# Substitutions in a minibinder for a Nocardia NTF2 family protein

The target is a nuclear transport factor 2 family protein from an unclassified Nocardia.

Target sequence: MTATAQQRADIIDAATRLFWFIDIRDWDAFPGVFAEVVTLDYSSIWGGEPATVTPAQIRADWEKLIGSFDATQHLLGNHLVTVDGDHAELTAVFQAVHILANRFGSPRWTLGGTYRIGLHLVGGQWKVDSMVMTAQWADGNKDILTLASGGQRPAAA

Starting binder: SNVEEKLRLLRRLMRQLRAMLGDSDAEFMDIAAVAKKAFSVAQEIIDDPGSSDDQKEEARESQAAIKALRFPMAL

The predicted pose of the binder on its target:
Amino acid sequence: MTATAQQRADIIDAATRLFWFIDIRDWDAFPGVFAEVVTLDYSSIWGGEPATVTPAQIRADWEKLIGSFDATQHLLGNHLVTVDGDHAELTAVFQAVHILANRFGSPRWTLGGTYRIGLHLVGGQWKVDSMVMTAQWADGNKDILTLASGGQRPAAA
Amino acid sequence: SNVEEKLRLLRRLMRQLRAMLGDSDAEFMDIAAVAKKAFSVAQEIIDDPGSSDDQKEEARESQAAIKALRFPMAL
Repeated sequence: MTATAQQRADIIDAATRLFWFIDIRDWDAFPGVFAEVVTLDYSSIWGGEPATVTPAQIRADWEKLIGSFDATQHLLGNHLVTVDGDHAELTAVFQAVHILANRFGSPRWTLGGTYRIGLHLVGGQWKVDSMVMTAQWADGNKDILTLASGGQRPAAA
Repeated sequence: SNVEEKLRLLRRLMRQLRAMLGDSDAEFMDIAAVAKKAFSVAQEIIDDPGSSDDQKEEARESQAAIKALRFPMAL
């Protein structure tokens, strides 16, 4: 249950590298944070079931989606880590800021919530094997989400 | 009648979702809540043995439309 100080440091580092590589657009390093098979559960936004994916599939989708913004920043905190043998779970709060310059409004949209991240040891390294995102709040100009996805801005009244 | 009521609800939720996606003033978390409810109601129709093939197909099409909403905000 209680992680050692070293285990806690290594597990927080694995989660930190994940979001660091996203935000600096290091898509070559990004897949290495994951195990071979990953469960992604983002159903708190759109419903549905968790998806089982590979690191290559995650990279392909996330590089396209996140790379459409001028900038993103994922800030995580309040980490709690538990370890059971070769498996671990990290919980954290997050705020994800998205920036897209546009002529219709604010360039900023922020999502806040929690992550529950599952990991296991592979060759002495903690690899992410699951992510559960729970969206709790959002703020800013949500129209940049549509613009980043290549969609048309809704007609104004 | 129970399936028909759920289908009427699903159609209303899908109209609401589309309207909110087109409304700059709609709150993101409200949009997400409507999308989740619509997905759940569609699943109830799909899982109901009283649903016709056409009703299940409409529900599956609604779920596909929700999944096609490709907002990267979860990342």

All structures and binding changes here are computational predictions, not measurements.

## The second and third helices

What happens when the binder takes F28M and F71Y together? The modelled interaction gets much weaker. Phe28, in helix 2, lay against the target's Ile45, Trp109, Ala138 and Leu145, and Phe71, in helix 3, against its Trp46 and Leu145. The variant cannot be placed reliably, so contacts offer no explanation.

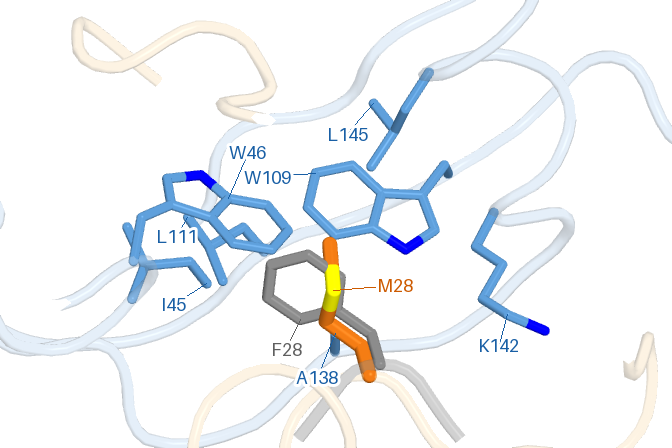
F28M beside Ile45, Trp109 and Ala138, with the old side chain gray, the new one orange and target residues blue. The close-ups each come from a single predicted structure, whose polar contacts are dashed; only those that persist from model to model count as bonds in the text.

How do K36R and K56R fare? The prediction is essentially level. In helix 2, Arg36 stays near the target's Ser44, Ile45 and Trp46, trading a Gly47 contact for a hydrogen bond to the Ser44 backbone. Neither side chain at 56 steadily meets the target.

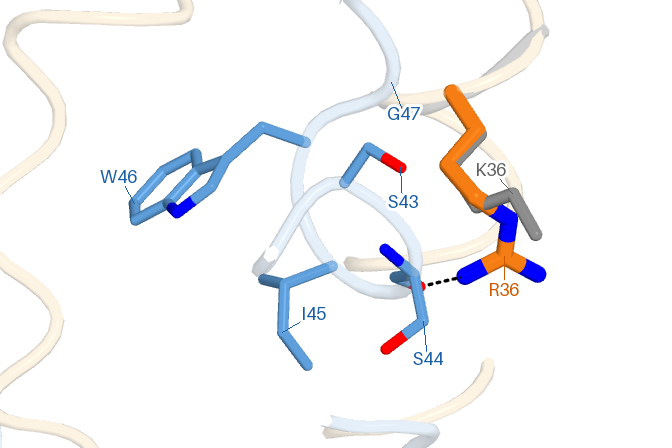
K36R with target residues Ser44 to Gly47.

What does P72M do in helix 3? It comes out ahead in the prediction and becomes the working design. Proline rested on the target's Leu65, whereas methionine only grazes its Leu145 and Thr146. Binder Phe28 gains the target's Trp46 while Phe71 loses Leu145, leaving no obvious reason for the improvement.

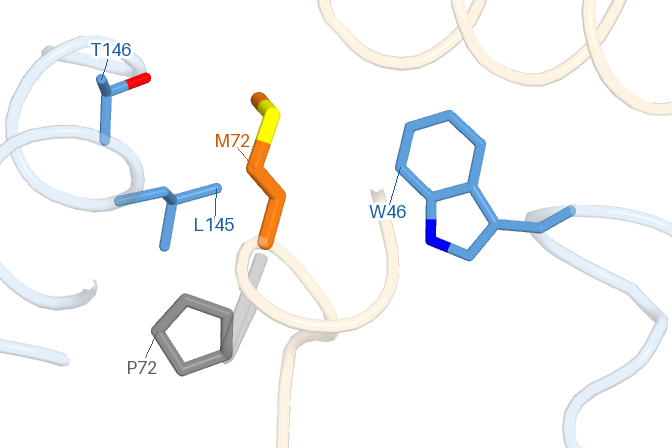
P72M near the target's Trp46, Leu145 and Thr146, with the old binder laid onto the new pose.

And if R70M and M73F are added nearby? The modelled interaction gets stronger, and both are carried forward. Arg70 had no steady partner, but Met70 lies against the target's Ile45 and Trp46. Met73 only brushed Trp46, but Phe73 reaches Ile45, Trp109, Lys142 and Leu145. Covering this largely hydrophobic surface probably outweighs the backbone hydrogen bonds that binder Ser24 and Ala26 lose to Lys142, though neither substitution can be credited alone.

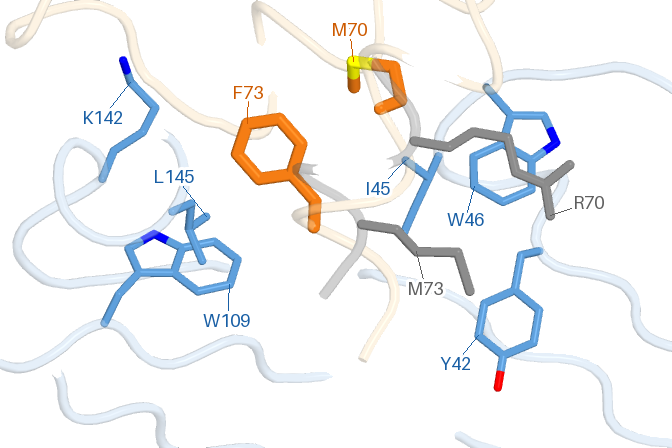
R70M and M73F among the target's Ile45, Trp46, Trp109 and Leu145.

## The loop and the helical faces

Do D23P and A74G matter? Predicted binding hardly moves, and the working design stands. Proline in the loop before helix 2 gives up the backbone hydrogen bond from Asp23 to the target's Lys142. Ala74 sat against the target's Tyr42 and Trp46, while glycine only skims that region. New contacts from binder Ala32 and Met72 may compensate.

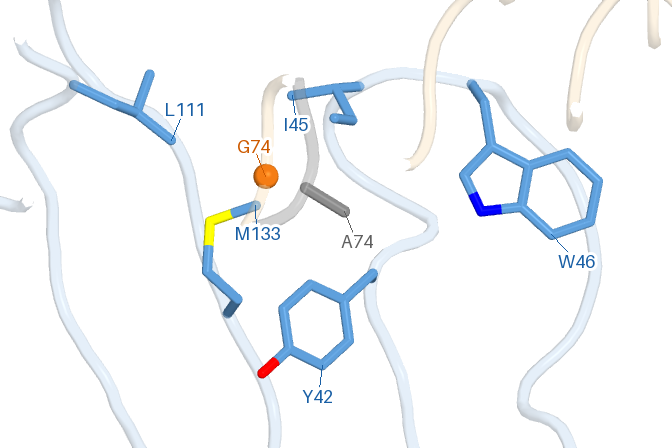
A74G near the target's Tyr42, Ile45 and Trp46.

What about K36R paired with M72E? This variant roughly ties in the prediction. Arg36 again hydrogen-bonds to the target's Ser44 backbone. Glu72 loses methionine's contact with the target's Leu145 but forms a hydrogen bond to Ser149, suggesting that this position can accommodate a polar group.

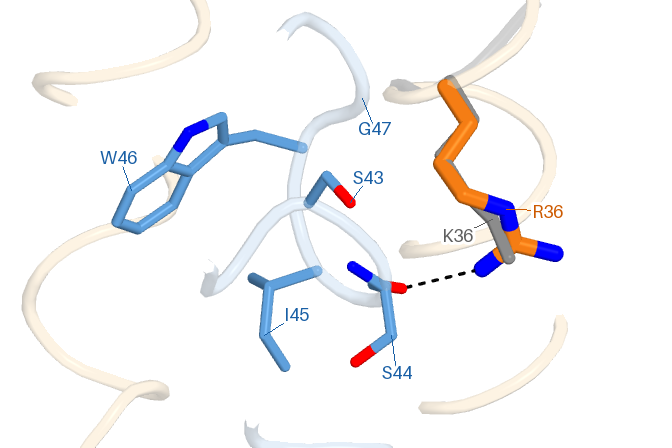
K36R alongside the target's Ser44, Trp46 and Gly47.

What follows from F73I alone? The variant falls far behind in the prediction. Of phenylalanine's target partners, Ile45, Trp109, Lys142 and Leu145, isoleucine keeps only Leu145. Hydrophobicity alone seems insufficient: the shorter, branched side chain apparently cannot span the space that the ring fills.

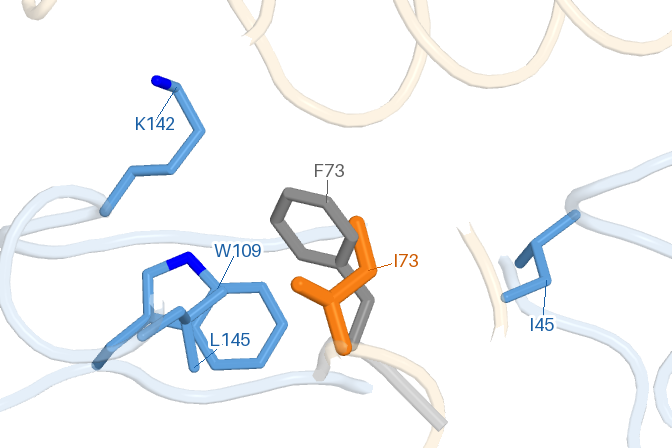
F73I with the target's Ile45, Trp109, Lys142 and Leu145.

How does the binder respond to S24E and M29N? Its modelled interaction gets weaker. Loop residue Ser24 hydrogen-bonded to the target's Asp143, whereas glutamate just brushes Lys142. In helix 2, Asn29 exchanges methionine's packing against the target's Ala135 and Gln136 for a hydrogen bond to the Gln136 backbone. Repulsion from Asp143 or lost nonpolar contact could be responsible.

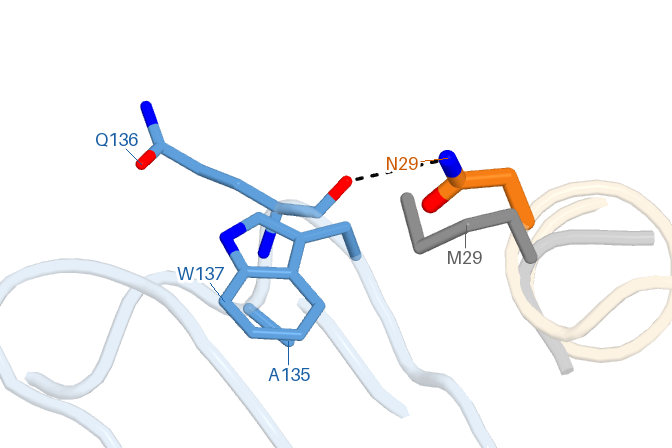
M29N beside the target's Ala135, Gln136 and Trp137.

Where do M70R and F73Q leave the design? They put it behind in the prediction. Arg70 leaves the target's Ile45 and Trp46 and scarcely reaches Leu65, while Gln73 swaps the ring's broad contact for a glancing one with Trp46. The binder also shifts position. Polar side chains appear poorly suited to this hydrophobic patch.

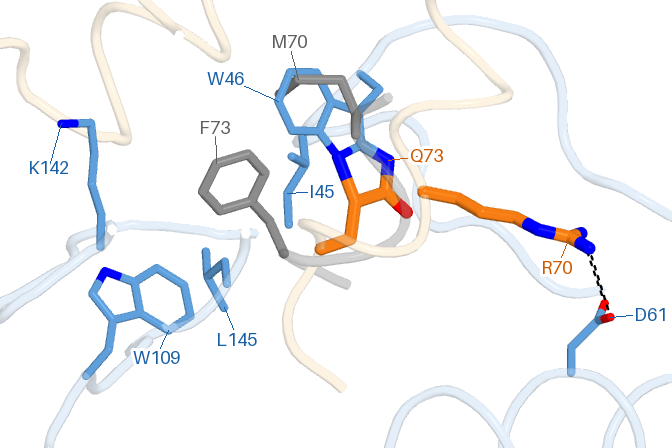
M70R and F73Q around the target's Ile45, Trp46 and Trp109.

What does F28M do by itself? The modelled interaction is about unchanged, and Phe28 stays. Methionine retains the target's Trp109 and Ala138 but loses Leu111 and Ala135, so a flexible nonpolar chain seems adequate here. This casts suspicion on F71Y in the earlier pair, although that was a different background.

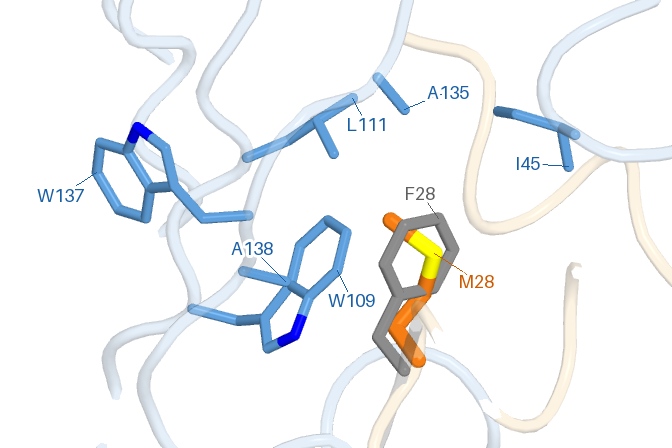
F28M near the target's Trp109, Leu111, Ala135 and Ala138.

## The end of helix 3

What comes of M72P with A74Y? The pair comes out ahead in the prediction and enters the working design. The restored proline keeps methionine's contact with the target's Ser149 but drops Leu145. Tyr74 retains alanine's target partners, Tyr42 and Trp46, adds Ile45, and hydrogen-bonds to Trp46. A ring with a polar tip plausibly suits this aromatic site, though tyrosine is never tried alone.

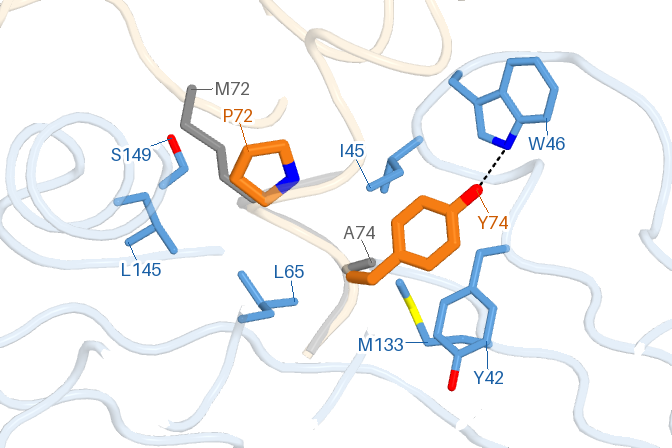
M72P and A74Y with the target's Tyr42, Ile45, Trp46 and Ser149.

Does K67R, earlier in the same helix, change anything? Predicted binding holds steady. Arginine leans on the target's Trp46 as lysine did, preserving both contact and charge.

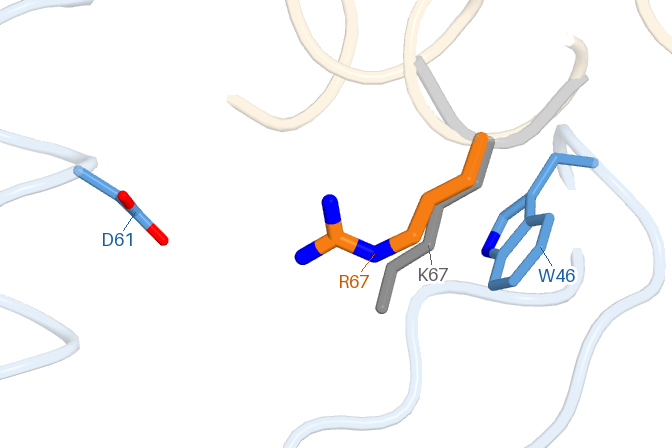
K67R near the target's Trp46 and Asp61.

What if K67Q removes that charge? The prediction is again about even. Glutamine also rests against the target's Trp46, suggesting that the contact needs no positive charge.

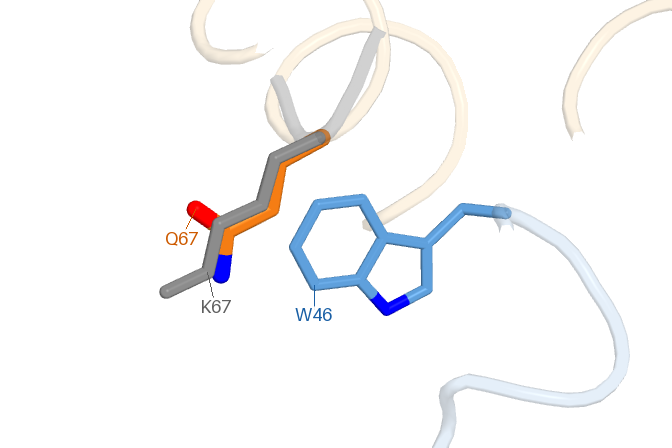
K67Q beside the target's Trp46.

## Around the target's Trp46, Trp109 and Asp143

How do S24T and M70F compare with the working design? The modelled interaction gets weaker. Thr24 keeps serine's hydrogen bond to the target's Asp143, and Phe70 keeps methionine's partners, Ile45 and Trp46. However, binder Tyr74 loses packing against Trp46, and Lys36 against Ser44. The rigid ring at 70 may disturb its neighbours, but threonine's role cannot be separated.

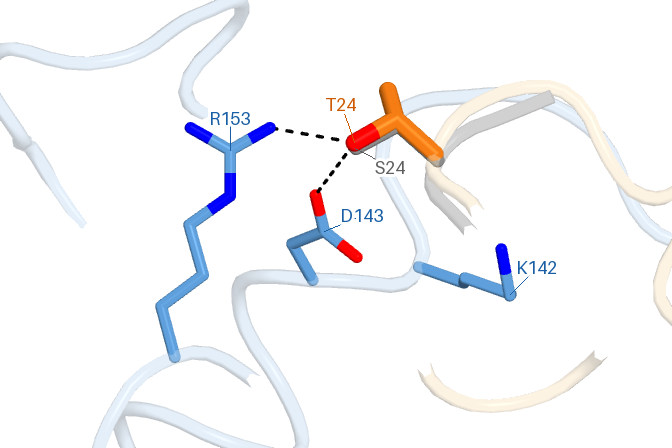
S24T near the target's Lys142, Asp143 and Arg153.

What is the effect of F28W plus K36R? Predicted binding weakens sharply. Trp28 retains phenylalanine's target contacts and adds Ala135, while Arg36 reproduces those of lysine. Meanwhile binder Met29 loses the target's Ala135, and Ala32 and Tyr74 lose its Ile45. Since K36R appears in two neutral variants, crowding by tryptophan is the likelier cause.

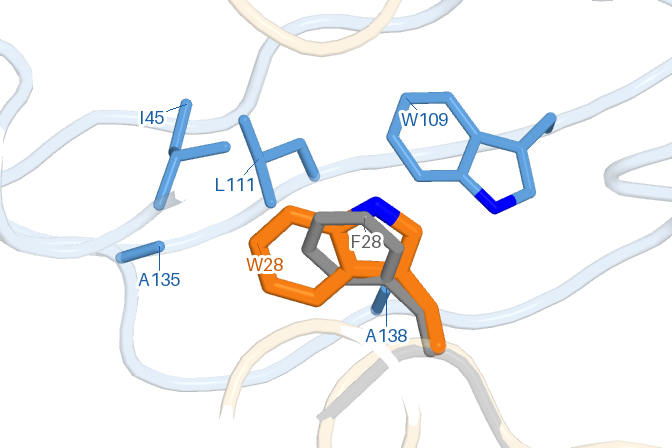
F28W among the target's Ile45, Trp109, Leu111, Ala135 and Ala138.

What happens when K67E reverses lysine's charge? The variant is neither ahead nor behind in the prediction. Glutamate still meets the target's Trp46, probably through the nonpolar stem shared by every side chain tried here.

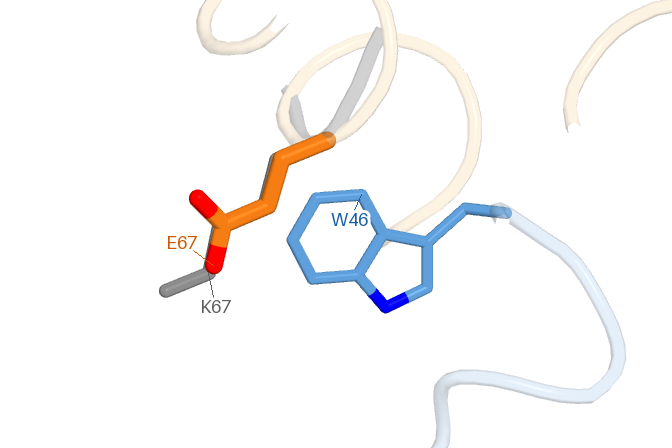
K67E beside the target's Trp46.

How does S24Y fare in the loop? Modelled binding stays much the same. Tyrosine forfeits the hydrogen bond to the target's Asp143 but rests against Asn141, and both it and binder Ala26 make backbone hydrogen bonds to Lys142. The loop seems able to trade one attachment for another.

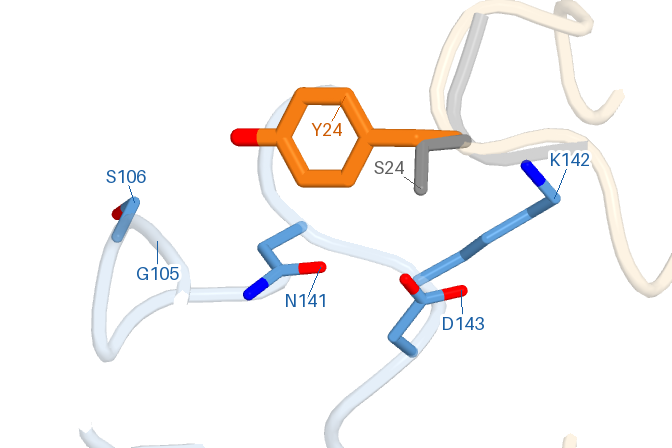
S24Y with the target's Asn141, Lys142 and Asp143.

Does the hydroxyl from F39Y make a difference in helix 2? The prediction shows no real change. Both rings lie along the target's Trp46, Gly47 and Gly48, and the hydroxyl gains no hydrogen bond to the target.

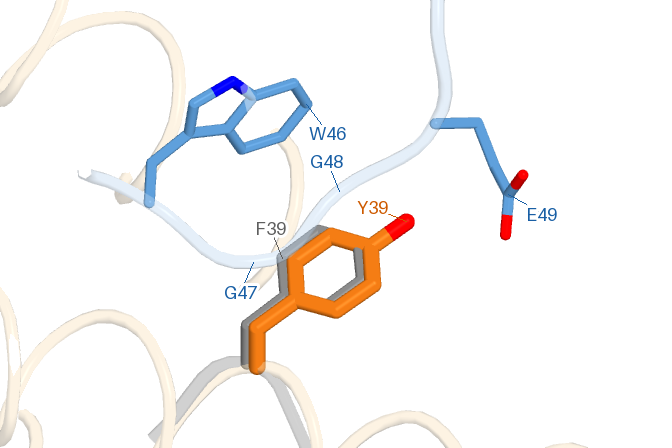
F39Y along target residues Trp46 to Glu49.

## The interface as a whole

The best design is the one reached with M72P and A74Y. With proline back at 72, it differs from the start by R70M, M73F and A74Y, and it comes out far ahead in the prediction, with a confidently modelled interface.

Its sequence: SNVEEKLRLLRRLMRQLRAMLGDSDAEFMDIAAVAKKAFSVAQEIIDDPGSSDDQKEEARESQAAIKALMFPFYL

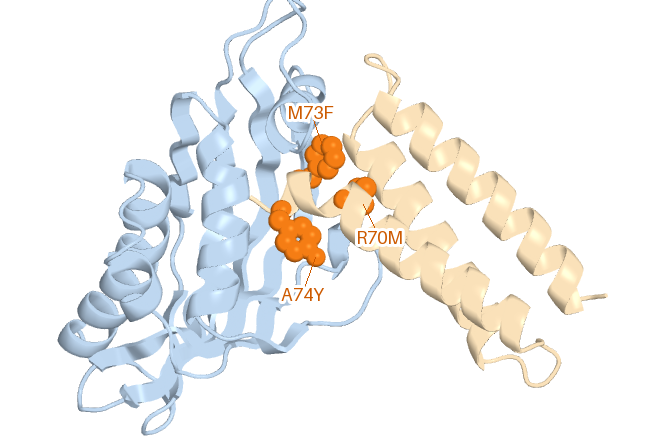
The final complex, with the target pale blue, the binder pale orange and side chains that differ from the start as orange spheres.

The predictions favor well-fitted nonpolar coverage of the target's Tyr42, Ile45, Trp46, Trp109 and Leu145. On the binder, that means phenylalanine at 73, the best-supported choice, together with flexible methionine at 70 and tyrosine at 74. Position 28 accepts phenylalanine or methionine against the target's Trp109 and Ala138. Binder Met29, Phe39, Phe71 and Leu75 extend the interface, while lysine or arginine at 36 can hydrogen-bond to the target's Ser44 backbone. Position 67 tolerates long side chains of either charge or none, and 24 takes serine or tyrosine.

The predictions argue most clearly against isoleucine at 73. They also disfavor polar residues at 70 and 73 together and, on evidence from paired substitutions only, tryptophan at 28, phenylalanine at 70, tyrosine at 71, and glutamate at 24 with asparagine at 29.